The target was the Lin1299 protein.

Its sequence: MTSKQKEFIDQLLLEKEWELTNDLQSYNDGEVTQEVAANIIEYLISCDDTANAAAIRVEMMNRMTDRQKNFITELLSEKIWKTTSEIEIFLSSNNTEVDKYTASVIIEYLLSCKNKYNLAI

The starting minibinder: SPLARARILQLEFLGSRSEELIDEAEALDADDAEDAKERRKLFRELYSILRDVDRVYNSAKRSGRPSADEEAELDAVFNKVSEKIKGQLAKQ

The two are predicted to dock like this:
């Protein structure tokens, strides 16, 4: 299963009226093959939208991008920083609670911080 | 579990929507004729959300296969959201 397949499945699980299938059970128990993930995606696409699907789509458009997440993760490892409420939210979630604005606030703060390590010895 | 997490997030989205409607309803003057009409509309929307909360919660129990910790989280979110909506609707 690719990371793009996983992200799409997780999004569809929020937006769709789905029921448990054997493939979804396997997905819930661990990683699945790319073929099984594709079958799950096909099933979920065939499902009806939830009543909140439009609102969920808007929130997903506003959530932190993978580029922002990766950059914050890198900066957290390289910088001397103090915990802020925004960083606390980032550390407690897997992208679902951090929006693009909050990610930008974290990035601006971390860029202002001093580096932990000099690249020269 | 990704299935249980999806159901918890669905309940949290419904909770957030309900809090917006509750805040809107509390800002209205019940003695004003136009505000009373808007308040009744908001209450109908709150009833609809409460029904959706019940449906998502029951689906999570039936099809999400939550762990004990996830089931406790589902129950806590469900109770918080449903009781807040019911409390507001009791103010009719």
């Amino acid at each position: 299963m690719t990371s793009k397949q996983k992200e799409f499945i997780d999004q569809l699980l929020l937006e769709k009226e789905w029921e448990l299938t054997n493939d979804l059970q396997s997905y819930n128990d661990g990683e699945v093959t790319q073929e099984v993930a594709a079958n799950i995606i096909e099933y979920l696409i065939s499902c009806d939208d939830t009543a909140n699907a439009a609102a969920i789509r808007v929130e997903m458009m506003n959530r932190m991008t993978d580029r922002q997440k990766n950059f914050i993760t890198e900066l957290l490892s390289e910088k001397i920083w103090k915990t802020t409420s925004e960083i606390e939210i980032f550390l407690s979630s897997n992208n679902t609670e951090v929006d693009k604005y909050t990610a930008s606030v974290i990035i601006e703060y971390l860029l202002s911080c001093k580096n932990k390590y000099n690249l020269a010895i | 579990s990704p299935l249980a997490r999806a159901r918890i997030l669905q309940l949290e989205f419904l909770g957030s929507r309900s809090e917006e409607l509750i805040d809107e309803a509390e800002a209205l003057d019940a003695d004003d004729a136009e505000d009373a009409k808007e308040r009744r509309k908001l209450f109908r929307e709150l009833y609809s959300i409460l029904r959706d909360v019940d449906r998502v919660y029951n689906s999570a129990k039936r099809s999400g296969r939550p762990s004990a910790d996830e089931e406790a989280e589902l129950d806590a979110v469900f109770n918080k959201v449903s009781e807040k909506i019911k409390g507001q609707l009791a103010k009719q």

Every structure and outcome here came from computation, not from experiment.

The first mutant, with A6L, R7K and R65Q, was predicted to lose affinity for the target. In the starting binder, A6 lay against target L13, R7 rested on target W18 and hydrogen-bonded to its backbone, and loop residue R65 reached target L20 and Q25. The mutant could not be placed reliably, so no single swap could be blamed, and the start remained the working design.

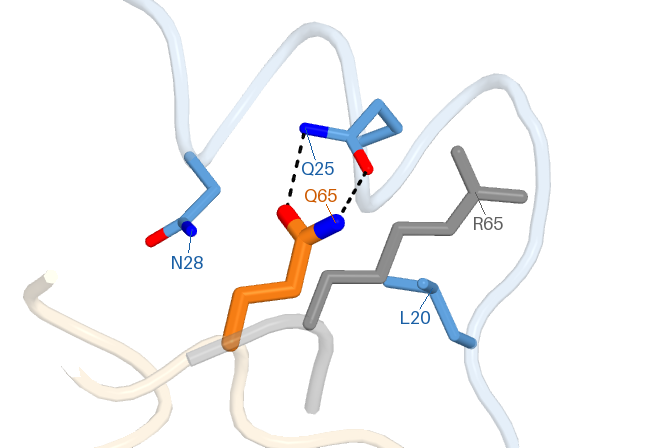
R65Q is shown with the old side chain in gray, the new one in orange, and target L20, Q25 and N28 in blue. Only one of the repeated predictions is pictured each time, with dashes for its possible hydrogen bonds; only those that persist from model to model count as bonds in the text.

Now, when it came to D52S and S59A, predicted binding stayed about where it was. On the binder's second helix, D52 had only grazed target A51, and S59 had no lasting partner. Neither replacement found one. Binder G64 gained a backbone hydrogen bond to target N28, but the swaps were not kept.

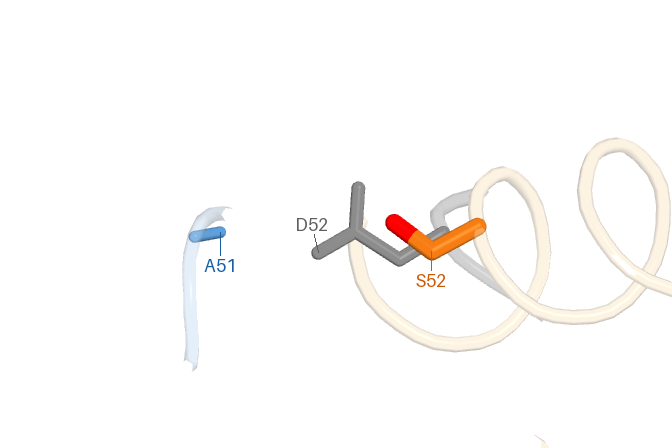
D52S is shown beside target A51.

Next came P2E, R55K and R65H, and the result was modelled as a far looser binder than the working design. P2 had leaned on target Y27 and N28, R55 had formed a salt bridge with target E17, and R65 had hydrogen-bonded to target Q25. Lysine preserved the positive charge, but no dependable complex emerged to show what had been lost.

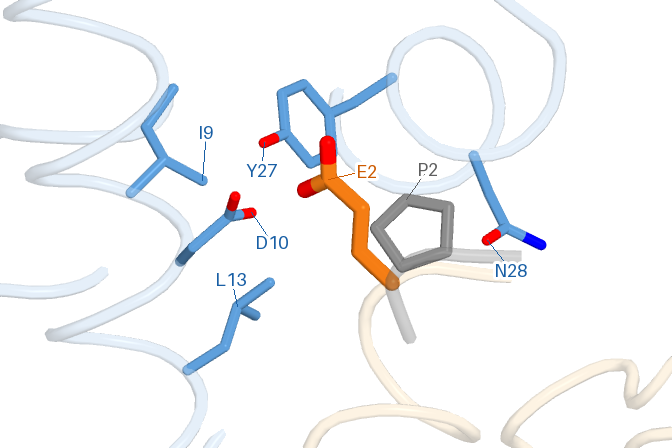
P2E is overlaid on the earlier pose, near target L13, Y27 and N28.

With S1E and R7P present, the binder's hold was expected to loosen sharply. S1 had hydrogen-bonded to target N28, and R7 to target W18. The new binding arrangement was uncertain, though proline, which lacks a backbone NH, may have distorted the first helix.

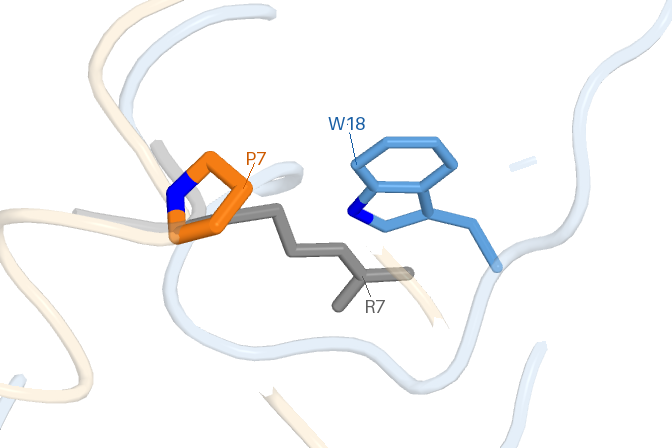
R7P is laid onto the earlier pose beside target W18.

The F13L, D52S and S59A mutant was predicted to gain a great deal of affinity. Binder F13 had lain against target I56 and E59; the smaller leucine kept I56 and added a backbone hydrogen bond to target N52. Binder S52 now hydrogen-bonded to target E17 and the backbone of target A51, while A59 brushed target W18 and E19. Binder Q10 also reached the backbone of target K16.

The other two swaps had changed little by themselves, so F13L made the difference in their company. Perhaps leucine let the helices settle where serine could engage target E17, which an aspartate would tend to repel. All three swaps entered the working design.

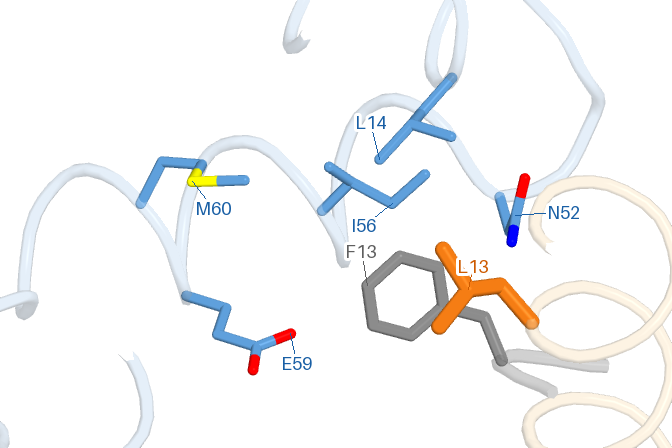
F13L is shown among target L14, N52, I56 and E59.

When it came to R7N and L14F, computed binding got much worse. Asparagine offered less reach than R7 had used against target W18, and phenylalanine added bulk where binder L14 had met target N52. Without a trustworthy complex, their effects could not be separated.

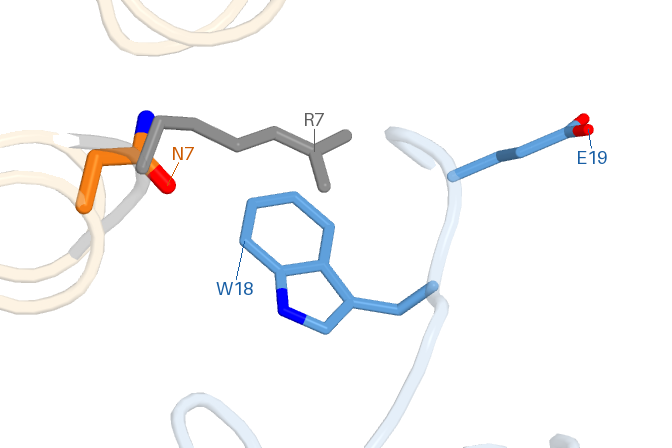
R7N is shown with target W18 and E19.

P2E, L3E and S63I were evaluated together, giving a far looser predicted binder than the working design. P2 was by now peripheral, and S63 touched target L20, but L3 nestled among target L13, W18 and L24. The mutant found no convincing placement, plausibly because burying a charge in that hydrophobic patch was costly.

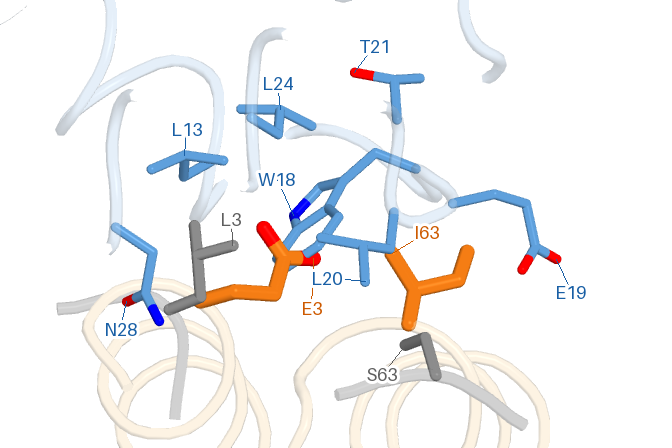
L3E and S63I are overlaid on the earlier pose, with target L13, W18, L20 and L24.

Once P2L, Q10W and S48T were present, the modelled hold loosened greatly. P2 and S48 had only skimmed the target, whereas Q10 had hydrogen-bonded to the backbone of target L13 and K16. A bulky tryptophan seemed unlikely to reproduce those bonds, although there was no reliable structure to check.

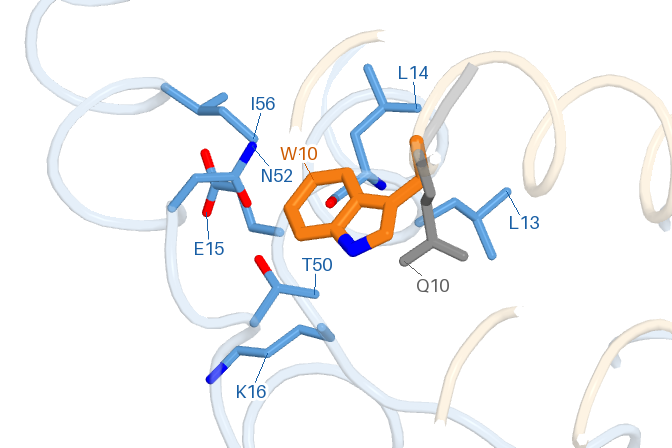
Q10W is laid onto the earlier pose, near target L13, L14 and K16.

The R17T, V56L and R62Y mutant was expected to lose much of its affinity. Binder R17 had rested on target N52, V56 had grazed target E17 and T50, and R62 had formed a salt bridge with target E19. Tyrosine could not supply that charge, which was one possible cause, but the mutant's placement was unresolved.

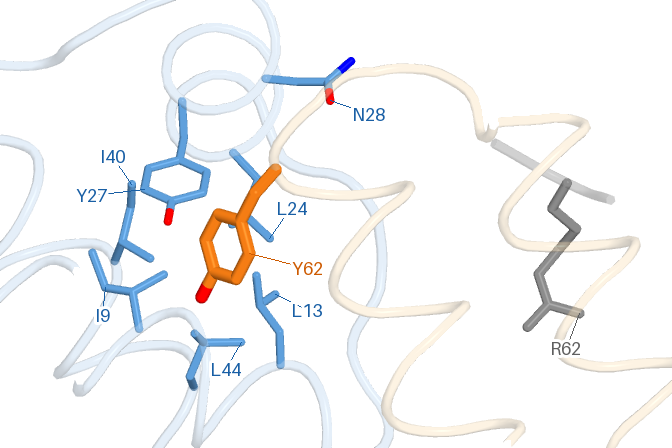
R62Y is overlaid on the earlier pose, with target L13, L24, Y27 and N28 drawn.

As for L14F and A59S, predicted binding got far worse. The phenylalanine kept the leucine's contact with target N52 and added T50, and the serine hydrogen-bonded to target E19. Elsewhere, however, binder S52 lost its bond to target E17, Q10 its packing against target L13, and I49 its contact with target A51. The local gains apparently came at the expense of the wider fit.

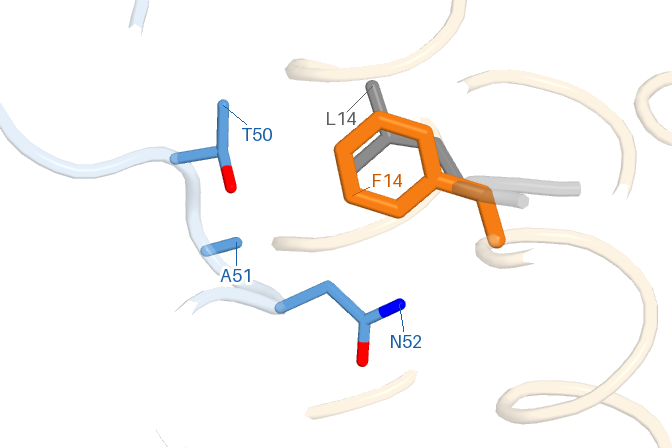
L14F is shown with target T50, A51 and N52.

Then L3A and Q10P were evaluated, and the computed binder was far looser than the working design. Alanine offered little to the hydrophobic patch that L3 had filled. Proline could not replace Q10's bonds to the target backbone and risked kinking the helix. Either might explain why no credible complex appeared.

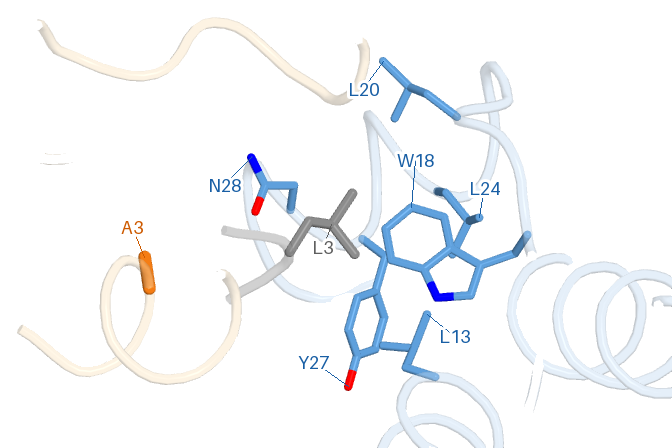
L3A is laid onto the earlier pose among target L13, W18, L24 and N28.

With P2S and Q10R in place, the hold was predicted to loosen severely. The binding geometry was uncertain, but P2 had made only glancing contacts, so suspicion fell on Q10R. Arginine can donate hydrogen bonds, yet may have been too long for the space beside target L13 and K16.

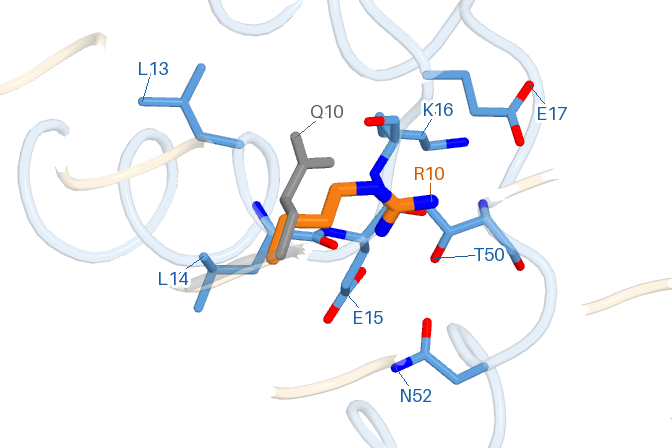
Q10R is overlaid on the earlier pose beside target L13, L14 and K16.

The Q10E and I49K mutant was predicted to suffer a large loss of affinity. Glutamate kept glutamine's shape but lacked the amide that can donate to the target's backbone carbonyls. Lysine put a charge where I49 had lain against target A51. Both were plausible causes, with no firm model to decide between them.

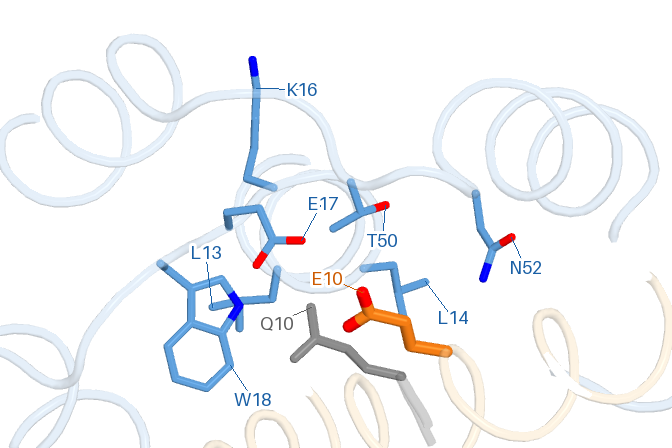
Q10E is shown with target L13, L14, K16 and E17.

Now, when it came to P2I, R7Q and S48A, modelled binding got worse. I2 gained a backbone hydrogen bond to target N28, and A48, like the serine, just brushed target A51. Q7 stayed against target W18 but lacked arginine's bond to its backbone. Binder S1 also let go of target N28, and A6 of target L13, so the losses may have outweighed the gain.

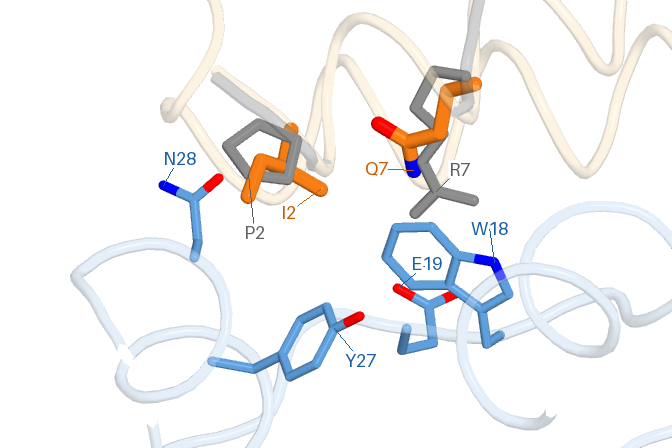
R7Q and P2I are shown with target W18, E19, Y27 and N28.

L14E and R17L came next, yielding a much looser predicted binder than the working design. Both original binder residues had rested against target N52. The swaps made this stretch of helix more negative, perhaps unwelcome near the target's acidic residues, but the mutant could not be positioned with confidence.

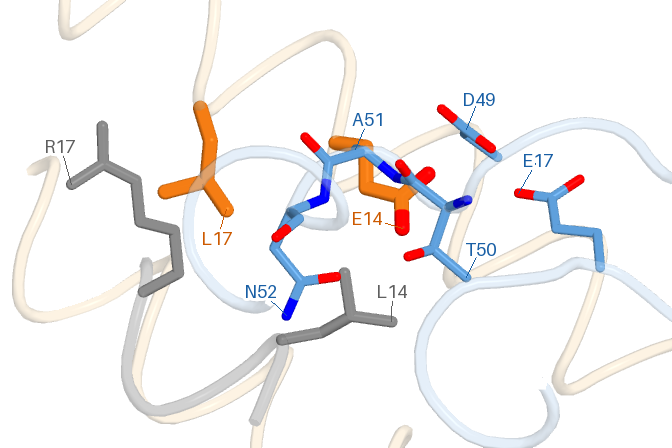
L14E and R17L are laid onto the earlier pose, near target E17, D49 and N52.

Provided L9K and L14F were present, the binder's grip was expected to hold about steady. K9 lay against target L14 as leucine had, presumably using its hydrocarbon stem. F14 again touched target T50 and N52, while I49 lost target A51. This time binder S52 kept its bond to target E17, suggesting that L14F's effect depended on the accompanying swap. Neither change was kept.

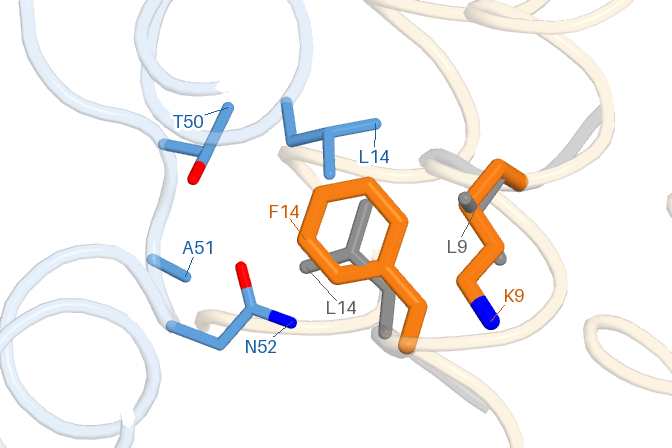
L14F and L9K are shown with target L14, T50, A51 and N52.

The S1N, L14R and R55V mutant was computed to lose affinity heavily. S1 had bonded to target N28, binder L14 had met target N52, and R55 had paired with target E17. Valine could not form that salt bridge, though the lack of a dependable complex left its share of the loss unknown.

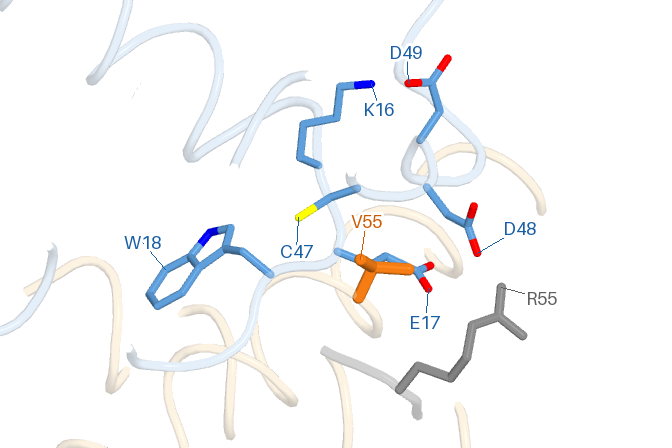
R55V is overlaid on the earlier pose, near target K16, E17 and W18.

When it came to R7Q and R65L, predicted binding got better. R65 had no stable partner in the working design, whereas leucine settled against target W18 and L20. Q7 again kept its packing on target W18 without the hydrogen bond, and the S1 and A6 contacts again disappeared. Binder L3 gained target Y27, and I49 gained target N52. Added hydrophobic packing probably helped, although R65L was never tried alone. Both swaps were kept.

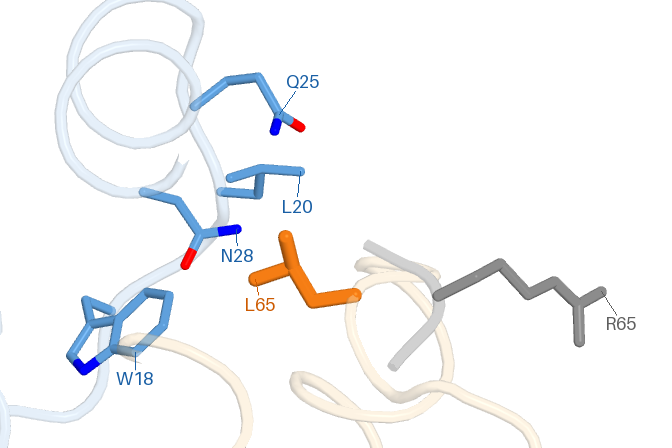
R65L is shown with target W18, L20, Q25 and N28.

That mutant was the best overall, carrying R7Q, F13L, D52S, S59A and R65L, and it was predicted to bind far better than the start.

Its sequence: SPLARAQILQLELLGSRSEELIDEAEALDADDAEDAKERRKLFRELYSILRSVDRVYNAAKRSGLPSADEEAELDAVFNKVSEKIKGQLAKQ

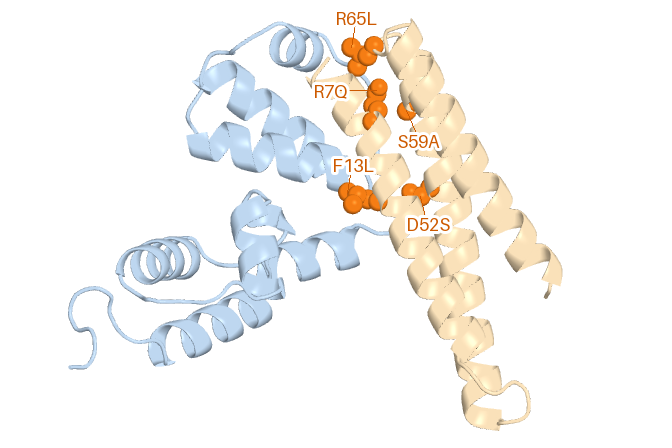
The final complex is shown with the target in pale blue, the binder in pale orange, and side chains changed from the start as orange spheres.

So what did this target want? The predictions favored leucines at binder positions 3 and 65, covering the hydrophobic surface around target W18, and glutamine at 10, bonding to the target backbone. Position 7 could rest on target W18 as arginine or, alongside L65, as glutamine. They also favored leucine at 13 against target I56, together with serine at 52 and alanine at 59. Binder L14, R17 and I49 gathered around target N52, while R55 and R62 supplied positive charges for target E17 and E19.

The predictions argued against charging or shrinking binder L3, replacing Q10, putting proline in the first helix, or removing the salt-bridging arginines, although each warning came from mutants with several swaps at once.